An arginine at the tip of a helix, with two leucines and a phenylalanine just before it, marks one end of this mostly helical binding site. The target is a reverse transcriptase zinc-binding domain-containing protein from Brachypodium distachyon, and the binder is a 69-residue minibinder with two helices.

Target sequence: MFRRRQYTINSSWDCVLCPDGKEETLDHLFFDCLFSRHCWTSLGIAWDMNLPLFDRLRQVSTSWRGGLFWETFILAAWSLWQTRNAKIFENKAPALGHWKARLKTDLALLAFRSQKEEFKSKLAIILAAL

Starting binder: QKKEKKKKEKRELLEIFKEDFKDFEKEIKETKKKAKESGDEEDEKQIKKLFKLYYRILVFALFIIYFLV

The two are predicted to dock like this:
């Protein structure tokens, strides 16, 4: 009874973040799930799901102001992954505030990467939007 | 044809992350050196956490590249 999904191969692979019970694919989980879309909106990001993945990332990265897009993207996606895992393994309901808190903690730690004021200013702008 | 396009996209994205990670690692090492010279125990603690974060970013970027692209 406590074994999950690794022995179930059919339609029971529903996204745990999505109230509509849509199938969990990594593309859905990270980009198209309603919860995930709310998270990305906090960063001012709206994904064009009509684009293939690489083009989708490139479109946003090209319009991203300042630096740190790729670091921010990876850390935000990591926080989504952790939110998904918390639901599956700890039965914790997805919460935008928890996703933001994890991302803010990780971004704040990036401040120790560089002593340059330009870098710190770019980071402060991202943190202020959260 | 489709397989070759995806393989090219994986290589391109990998190159973007490799360039970003070179700078990341270099900057952390410089900051670690300065923290050690100052003897600031709180800064040294934060630098250890930053190295863990760096490796997490690296591993998760590879996960994204090989399972999403």
């Amino acid at each position: 009874m406590f074994r999950r999904r690794q022995y179930t191969i059919n339609s029971s692979w529903d996204c745990v973040l999505c109230p509509d019970g849509k199938e969990e694919t990594l593309d859905h989980l990270f980009f198209d799930c309603l919860f995930s879309r709310h998270c990305w909106t906090s960063l001012g990001i709206a994904w064009d799901m009509n684009l293939p993945l690489f083009d989708r990332l490139r479109q946003v990265s090209t319009s991203w102001r300042g630096g740190l897009f790729w670091e921010t993207f990876i850390l935000a996606a990591w926080s989504l992954w952790q939110t998904r895992n918390a639901k599956i393994f700890e039965n914790k309901a997805p919460a935008l505030g928890h996703w933001k808190a994890r991302l803010k903690t990780d971004l704040a730690l990036l401040a120790f990467r560089s002593q340059k004021e330009e870098f710190k200013s770019k980071l402060a702008i991202i943190l202020a939007a959260l | 044809q489709k397989k070759e396009k995806k393989k090219k996209e994986k290589r391109e994205l990998l190159e973007i992350f490799k360039e970003d990670f070179k700078d990341f690692e270099k900057e952390i090492k410089e900051t670690k050196k300065k923290a050690k010279e100052s003897g600031d125990e709180e800064d040294e603690k934060q630098i250890k956490k930053l190295f863990k974060l760096y490796y997490r970013i690296l591993v998760f970027a590879l996960f994204i590249i090989y399972f999403l692209v």

Every structure and binding outcome here comes from computation, and none from experiment. Each mutant is built on and compared with the template, the best design so far. Edits always refer to binder residues.

## Mutant 1

Does F24L/F60R/F63Y gain or lose predicted affinity? It loses a great deal, and no reliable complex emerges. In the template, F24 on helix 1 meets target L110 and R113, while F60 and F63 on helix 2 cover a greasy patch around target F30 and W81. Burying an arginine there is a plausible cause, though the edits are not tested separately.

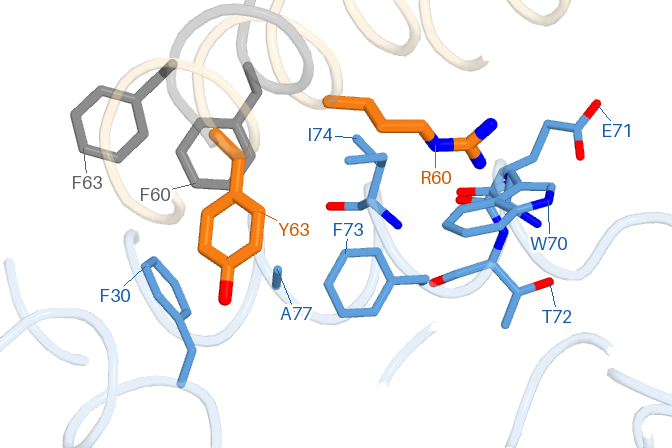
F60R and F63Y, laid onto the template's pose near target F30, I74 and A77, with old side chains gray, new ones orange and target residues blue. These views use one predicted model apiece and draw its polar contacts as dashes; the text goes by what most predictions agree on, which may be fewer bonds.

## Mutant 2

By your best estimate, does F24M/I64L strengthen, weaken or preserve binding? It strengthens it, by this calculation. The flexible M24 keeps target R113 but lets go of L110, and L64 rests on target F30 as isoleucine did. The contacts offer no clear explanation, although both new residues suit helices. This becomes the template.

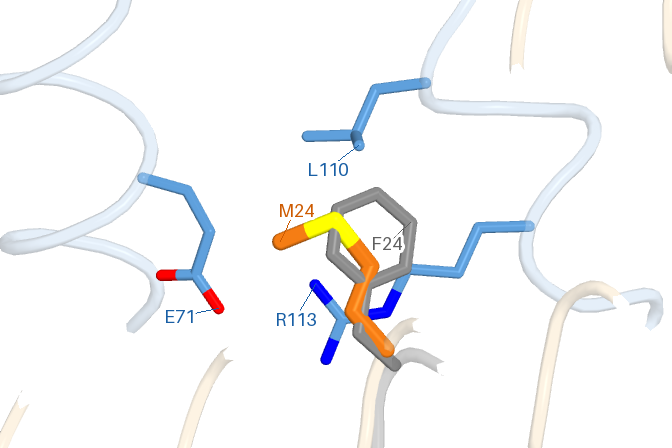
F24M beside target E71, L110 and R113.

## Mutant 3

Would E12M/D20Y/L50E help or hurt the modelled interaction? It hurts badly. M12 and Y20 keep their partners, target F54 and E71. On helix 2, E50 forms a salt bridge with target R113 but gives up L109 and L110, and several helix 1 contacts with R113 vanish. The charge pair probably cannot repay the lost hydrophobic packing.

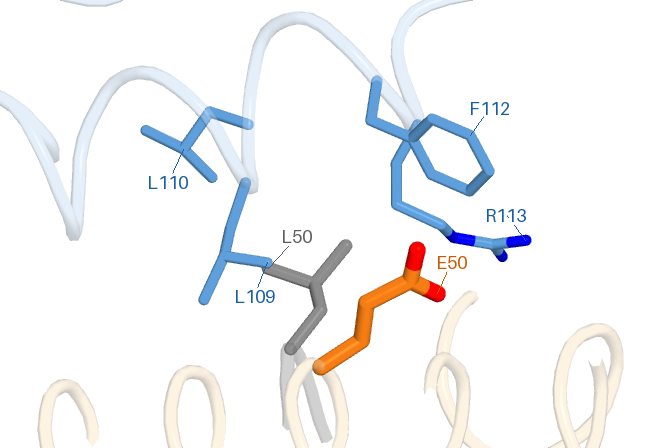
L50E among target L109, L110, F112 and R113.

## Mutant 4

Is the binder predicted to bind better with T31V/L50F? No, much worse. V31 leans on target F112 and R113 but lacks the hydroxyl that hydrogen-bonded to the R113 backbone. F50 reaches the same four residues as leucine, so the missing bond or the ring's bulk may be responsible.

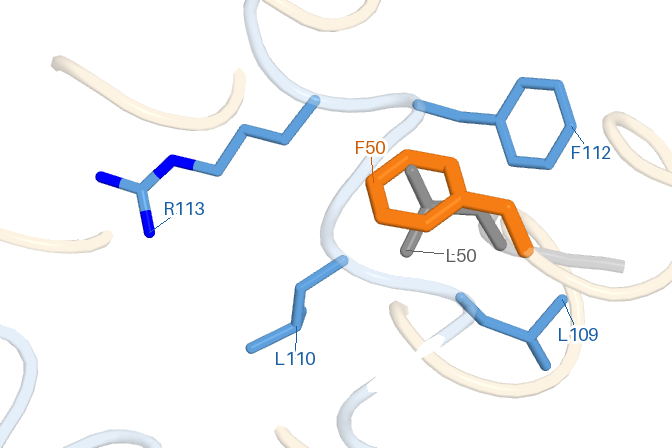
L50F against target L109, L110, F112 and R113.

## Mutant 5

Up, down or flat: predicted binding after L13K/L50M/L64Q? Far down, with no dependable placement on the target. L13 on helix 1 normally nestles against target F54, L57 and W70, L50 lies by target L109 and L110, and L64 covers target F30. Making two of these leucines polar likely costs more than the mild methionine swap.

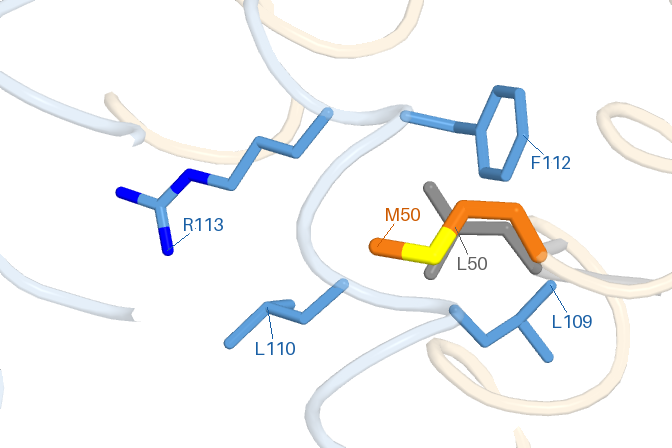
L50M, overlaid on the template's pose, near target L109, L110, F112 and R113.

## Mutant 6

Does D20L/T31N/I57T leave computed binding intact? Yes, and improves it. L20 removes a negative charge beside target E71 and reaches W70. N31 hydrogen-bonds to the target's F112 backbone and to Q115. The smaller T57 keeps only target I74, while binder R56 regains a salt bridge with target D106. Less repulsion and an extra hydrogen bond may both contribute, and all three edits carry forward.

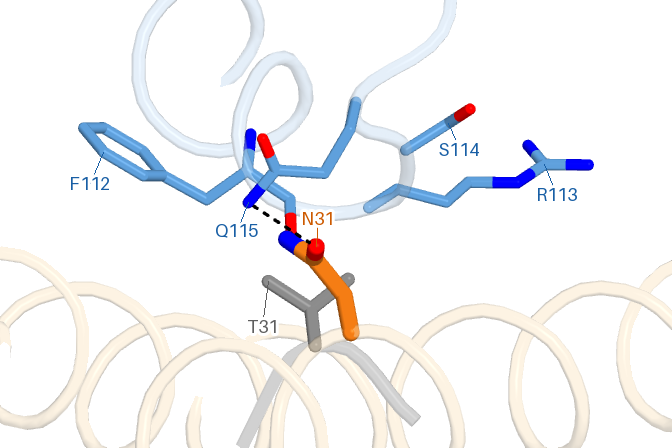
T31N beside target F112, R113, S114 and Q115.

## Mutant 7

Can you tell whether E9Y/L20P/N31E gains or loses affinity in the model? It loses heavily. Y9 adds target P52 to its F54 contact, and E31 still bonds to target Q115 but no longer to the F112 backbone. P20 drops target W70 and E71. Proline disrupts helices, making it a natural suspect.

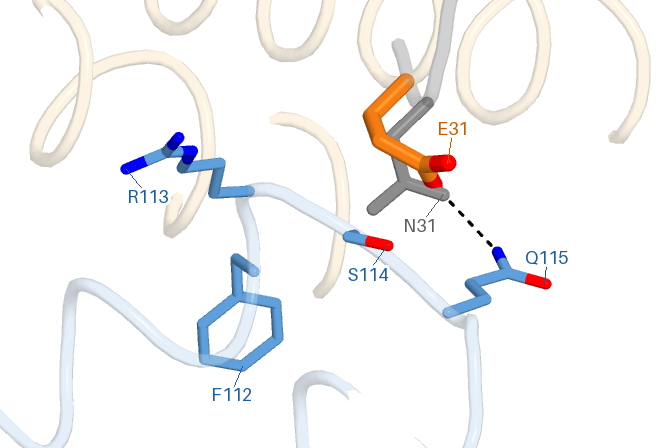
N31E near target F112, S114 and Q115.

## Mutant 8

What would you estimate E9Q/L50D/L68I does to binding? It weakens it greatly, by this estimate. Q9 stays on target F54, but the short, charged D50 only grazes leucine's old pocket, and the bridge from binder E27 to target R113 breaks. Near the end of helix 2, I68 loses target L26 and F31. Hydrophobic cover thins at both ends of the site.

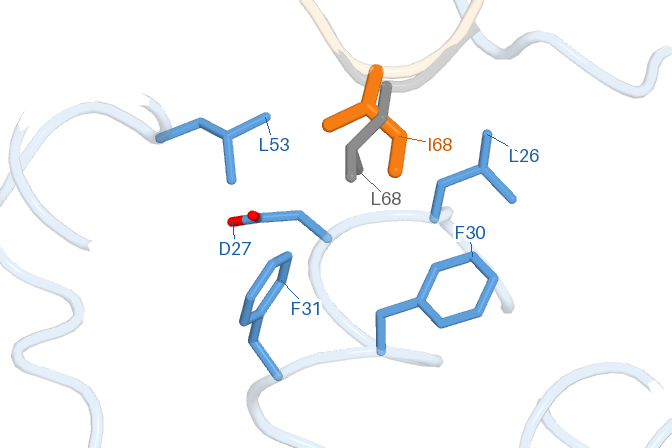
L68I near target L26, F30, F31 and L53.

## Mutant 9

Is L20R/I28W/F63L expected to help or hurt? It hurts severely. R20 pairs with target E71, yet leaves W70 and approaches the similarly charged R113. W28 loses isoleucine's contact with target R113, and L63 no longer reaches target L26 or W81. One new salt bridge seems poor compensation.

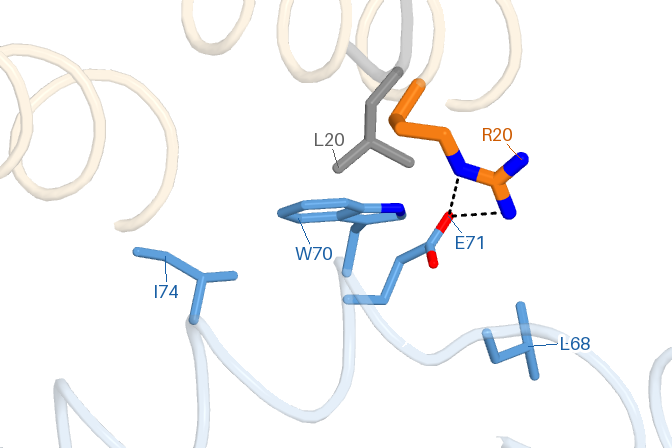
L20R beside target W70, E71 and I74.

## Mutant 10

Does the modelled binder hold on better with E27K/L68V? No, far worse. Reversing the charge at 27 trades the salt bridge to target R113 for hydrogen bonds to the target backbone at L110 and F112. Binder D43 picks up R113, but M24 and I28 lose it. The shorter V68 also gives up target F31, so either edit could matter.

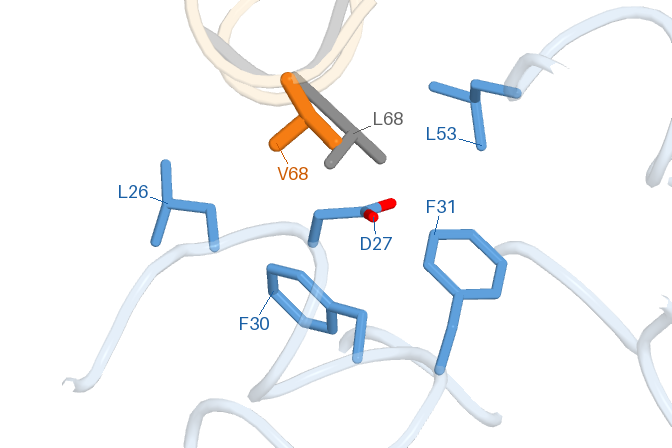
L68V near target L26, F30, F31 and L53.

## Mutant 11

Does predicted binding go up, down or stay flat after R56L/T57L? Sharply down, leaving no trustworthy pose. In mid-helix 2, R56 lies against target W78 and pairs with D106, while T57 touches target I74. Leucine cannot make that charge pair, and may be too bulky at 57.

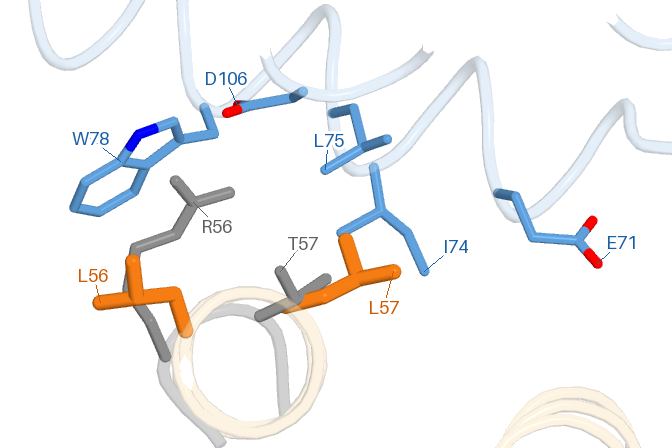
R56L and T57L, superimposed on the template's pose, near target I74, W78 and D106.

## Mutant 12

Is predicted binding intact after L13K/L20M/L64I? No, it is badly impaired. M20 and I64 keep their predecessors' partners, but K13 loses target L57 and W70, and binder E9 and E12 come away from target F54. A charge in this hydrophobic patch probably loosens the start of helix 1.

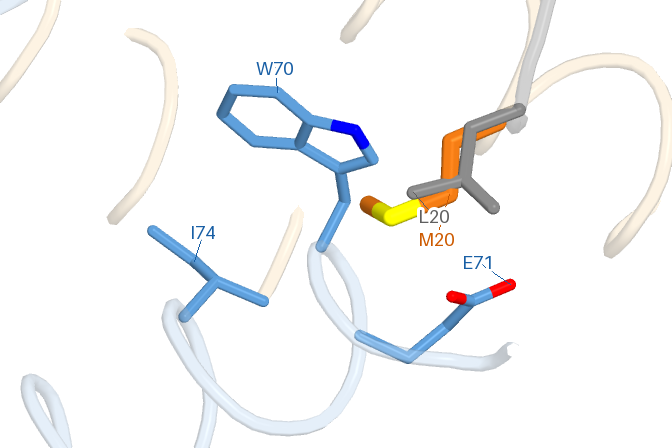
L20M beside target W70, E71 and I74.

## Mutant 13

Is affinity expected to rise or fall with R56K/F60M/V69L? It falls steeply. K56 preserves the bridge to target D106, and the terminal L69 settles on target L53. M60 touches target I74 but no longer W81. Losing a flat ring among the target's aromatics may matter, though the contacts hardly explain so large a drop.

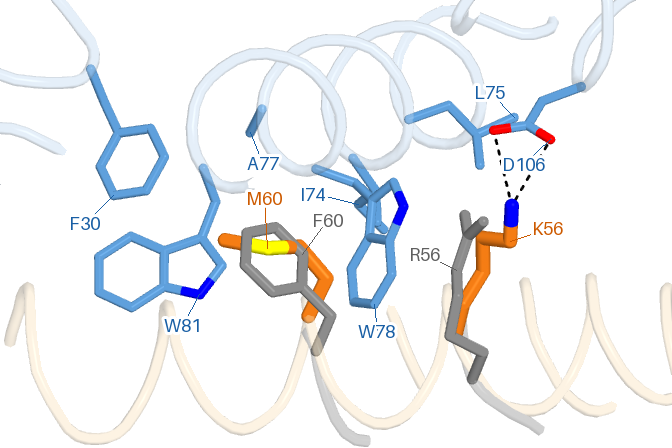
F60M and R56K near target F30, W78, W81 and D106.

## Mutant 14

Would you estimate that I28A/Q46D/I47V strengthens, weakens or preserves binding? The prediction is much weaker binding. D46 still meets target F112, which V47, like isoleucine, only brushes. A28 cannot reach target R113, and binder E27 and N31 lose their salt bridge and backbone bond. Trimming these side chains may unsettle that polar network.

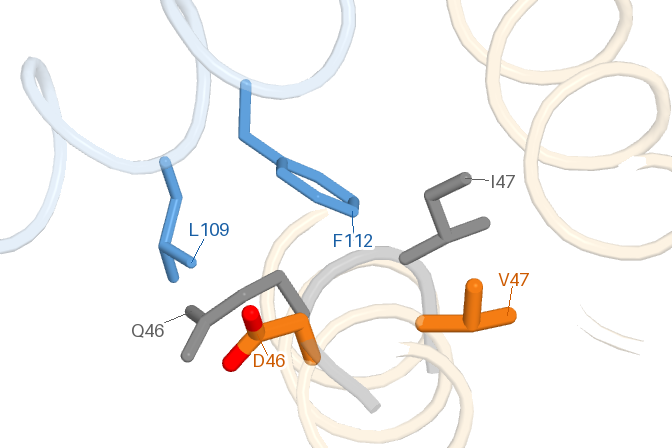
Q46D and I47V near target L109 and F112.

## Mutant 15

In the model, would E9D/I28T/D43T help or hurt? It helps. D9 still touches target F54 and remains near the negative D55, T28 only skims target R113, and T43 keeps target F112. Binder F17 gains target F73 and F60 regains target I74, hinting at a subtle repacking, but the edited residues show no obvious cause. This is the new template.

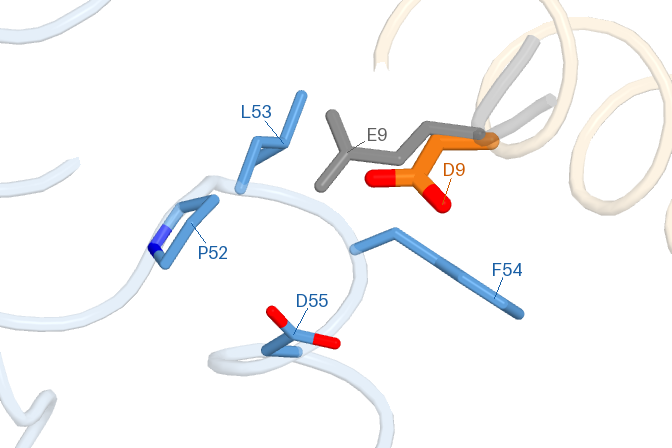
E9D beside target P52, F54 and D55.

## Mutant 16

Does E12K/L50H/R56Q give better predicted binding? No, worse. K12 stays on target F54 but brings a positive charge close to R58. H50 loses target L109 and F112, and neutral Q56 keeps target W78 without the D106 salt bridge. Any of these could contribute.

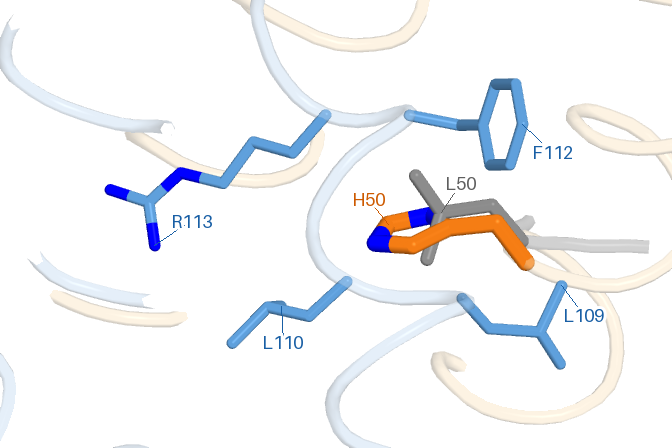
L50H among target L109, L110, F112 and R113.

## Mutant 17

Which way does computed binding move after L20Y/E27D/R56Q: up, down or nowhere? Down. Y20 exchanges target W70 for I74, and D27 maintains the bridge to target R113. Q56 again forfeits target D106, which fits a role for that charge pair without proving it.

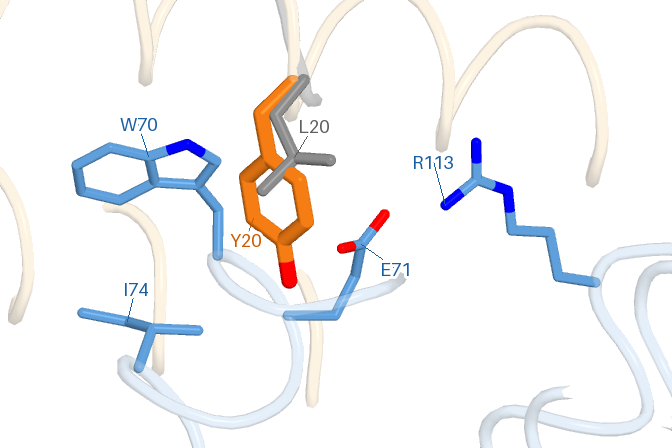
L20Y near target W70, E71, I74 and R113.

## What the predictions favor

The best design is mutant 15, carrying E9D/D20L/F24M/I28T/T31N/D43T/I57T/I64L. It is predicted to bind far better than the starting binder, with a confidently modelled interface.

Final binder: QKKEKKKKDKRELLEIFKELFKDMEKETKENKKKAKESGDEETEKQIKKLFKLYYRTLVFALFLIYFLV

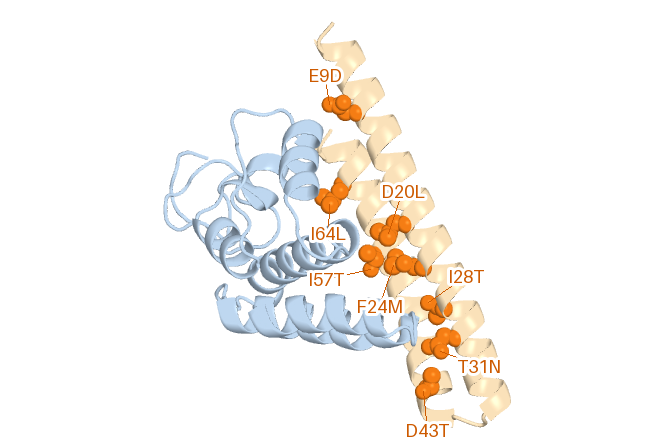
The final complex, with the target pale blue, the binder pale orange and side chains that differ from the start as orange spheres.

Because edits always come in groups, each preference is an inference. The predictions favor a long hydrophobic face: binder L13, I16 and F17 around target W70, aromatic F60 and F63 against target W81, and leucines at 64 and 68 over the patch formed by target L26, F30 and L53. They also favor leucine at binder 50, beside target L109, L110 and F112, where every replacement tried belongs to a poorer mutant.

Around that face, the models prefer an acid at binder 27 for target R113, arginine at 56 for target W78 and D106, asparagine at 31 for the target's F112 backbone, and leucine at 20 beside target W70 and E71. They argue against charges at binder 13, 50 and 60, proline within helix 1, and giving up hydrophobic packing to win a single salt bridge.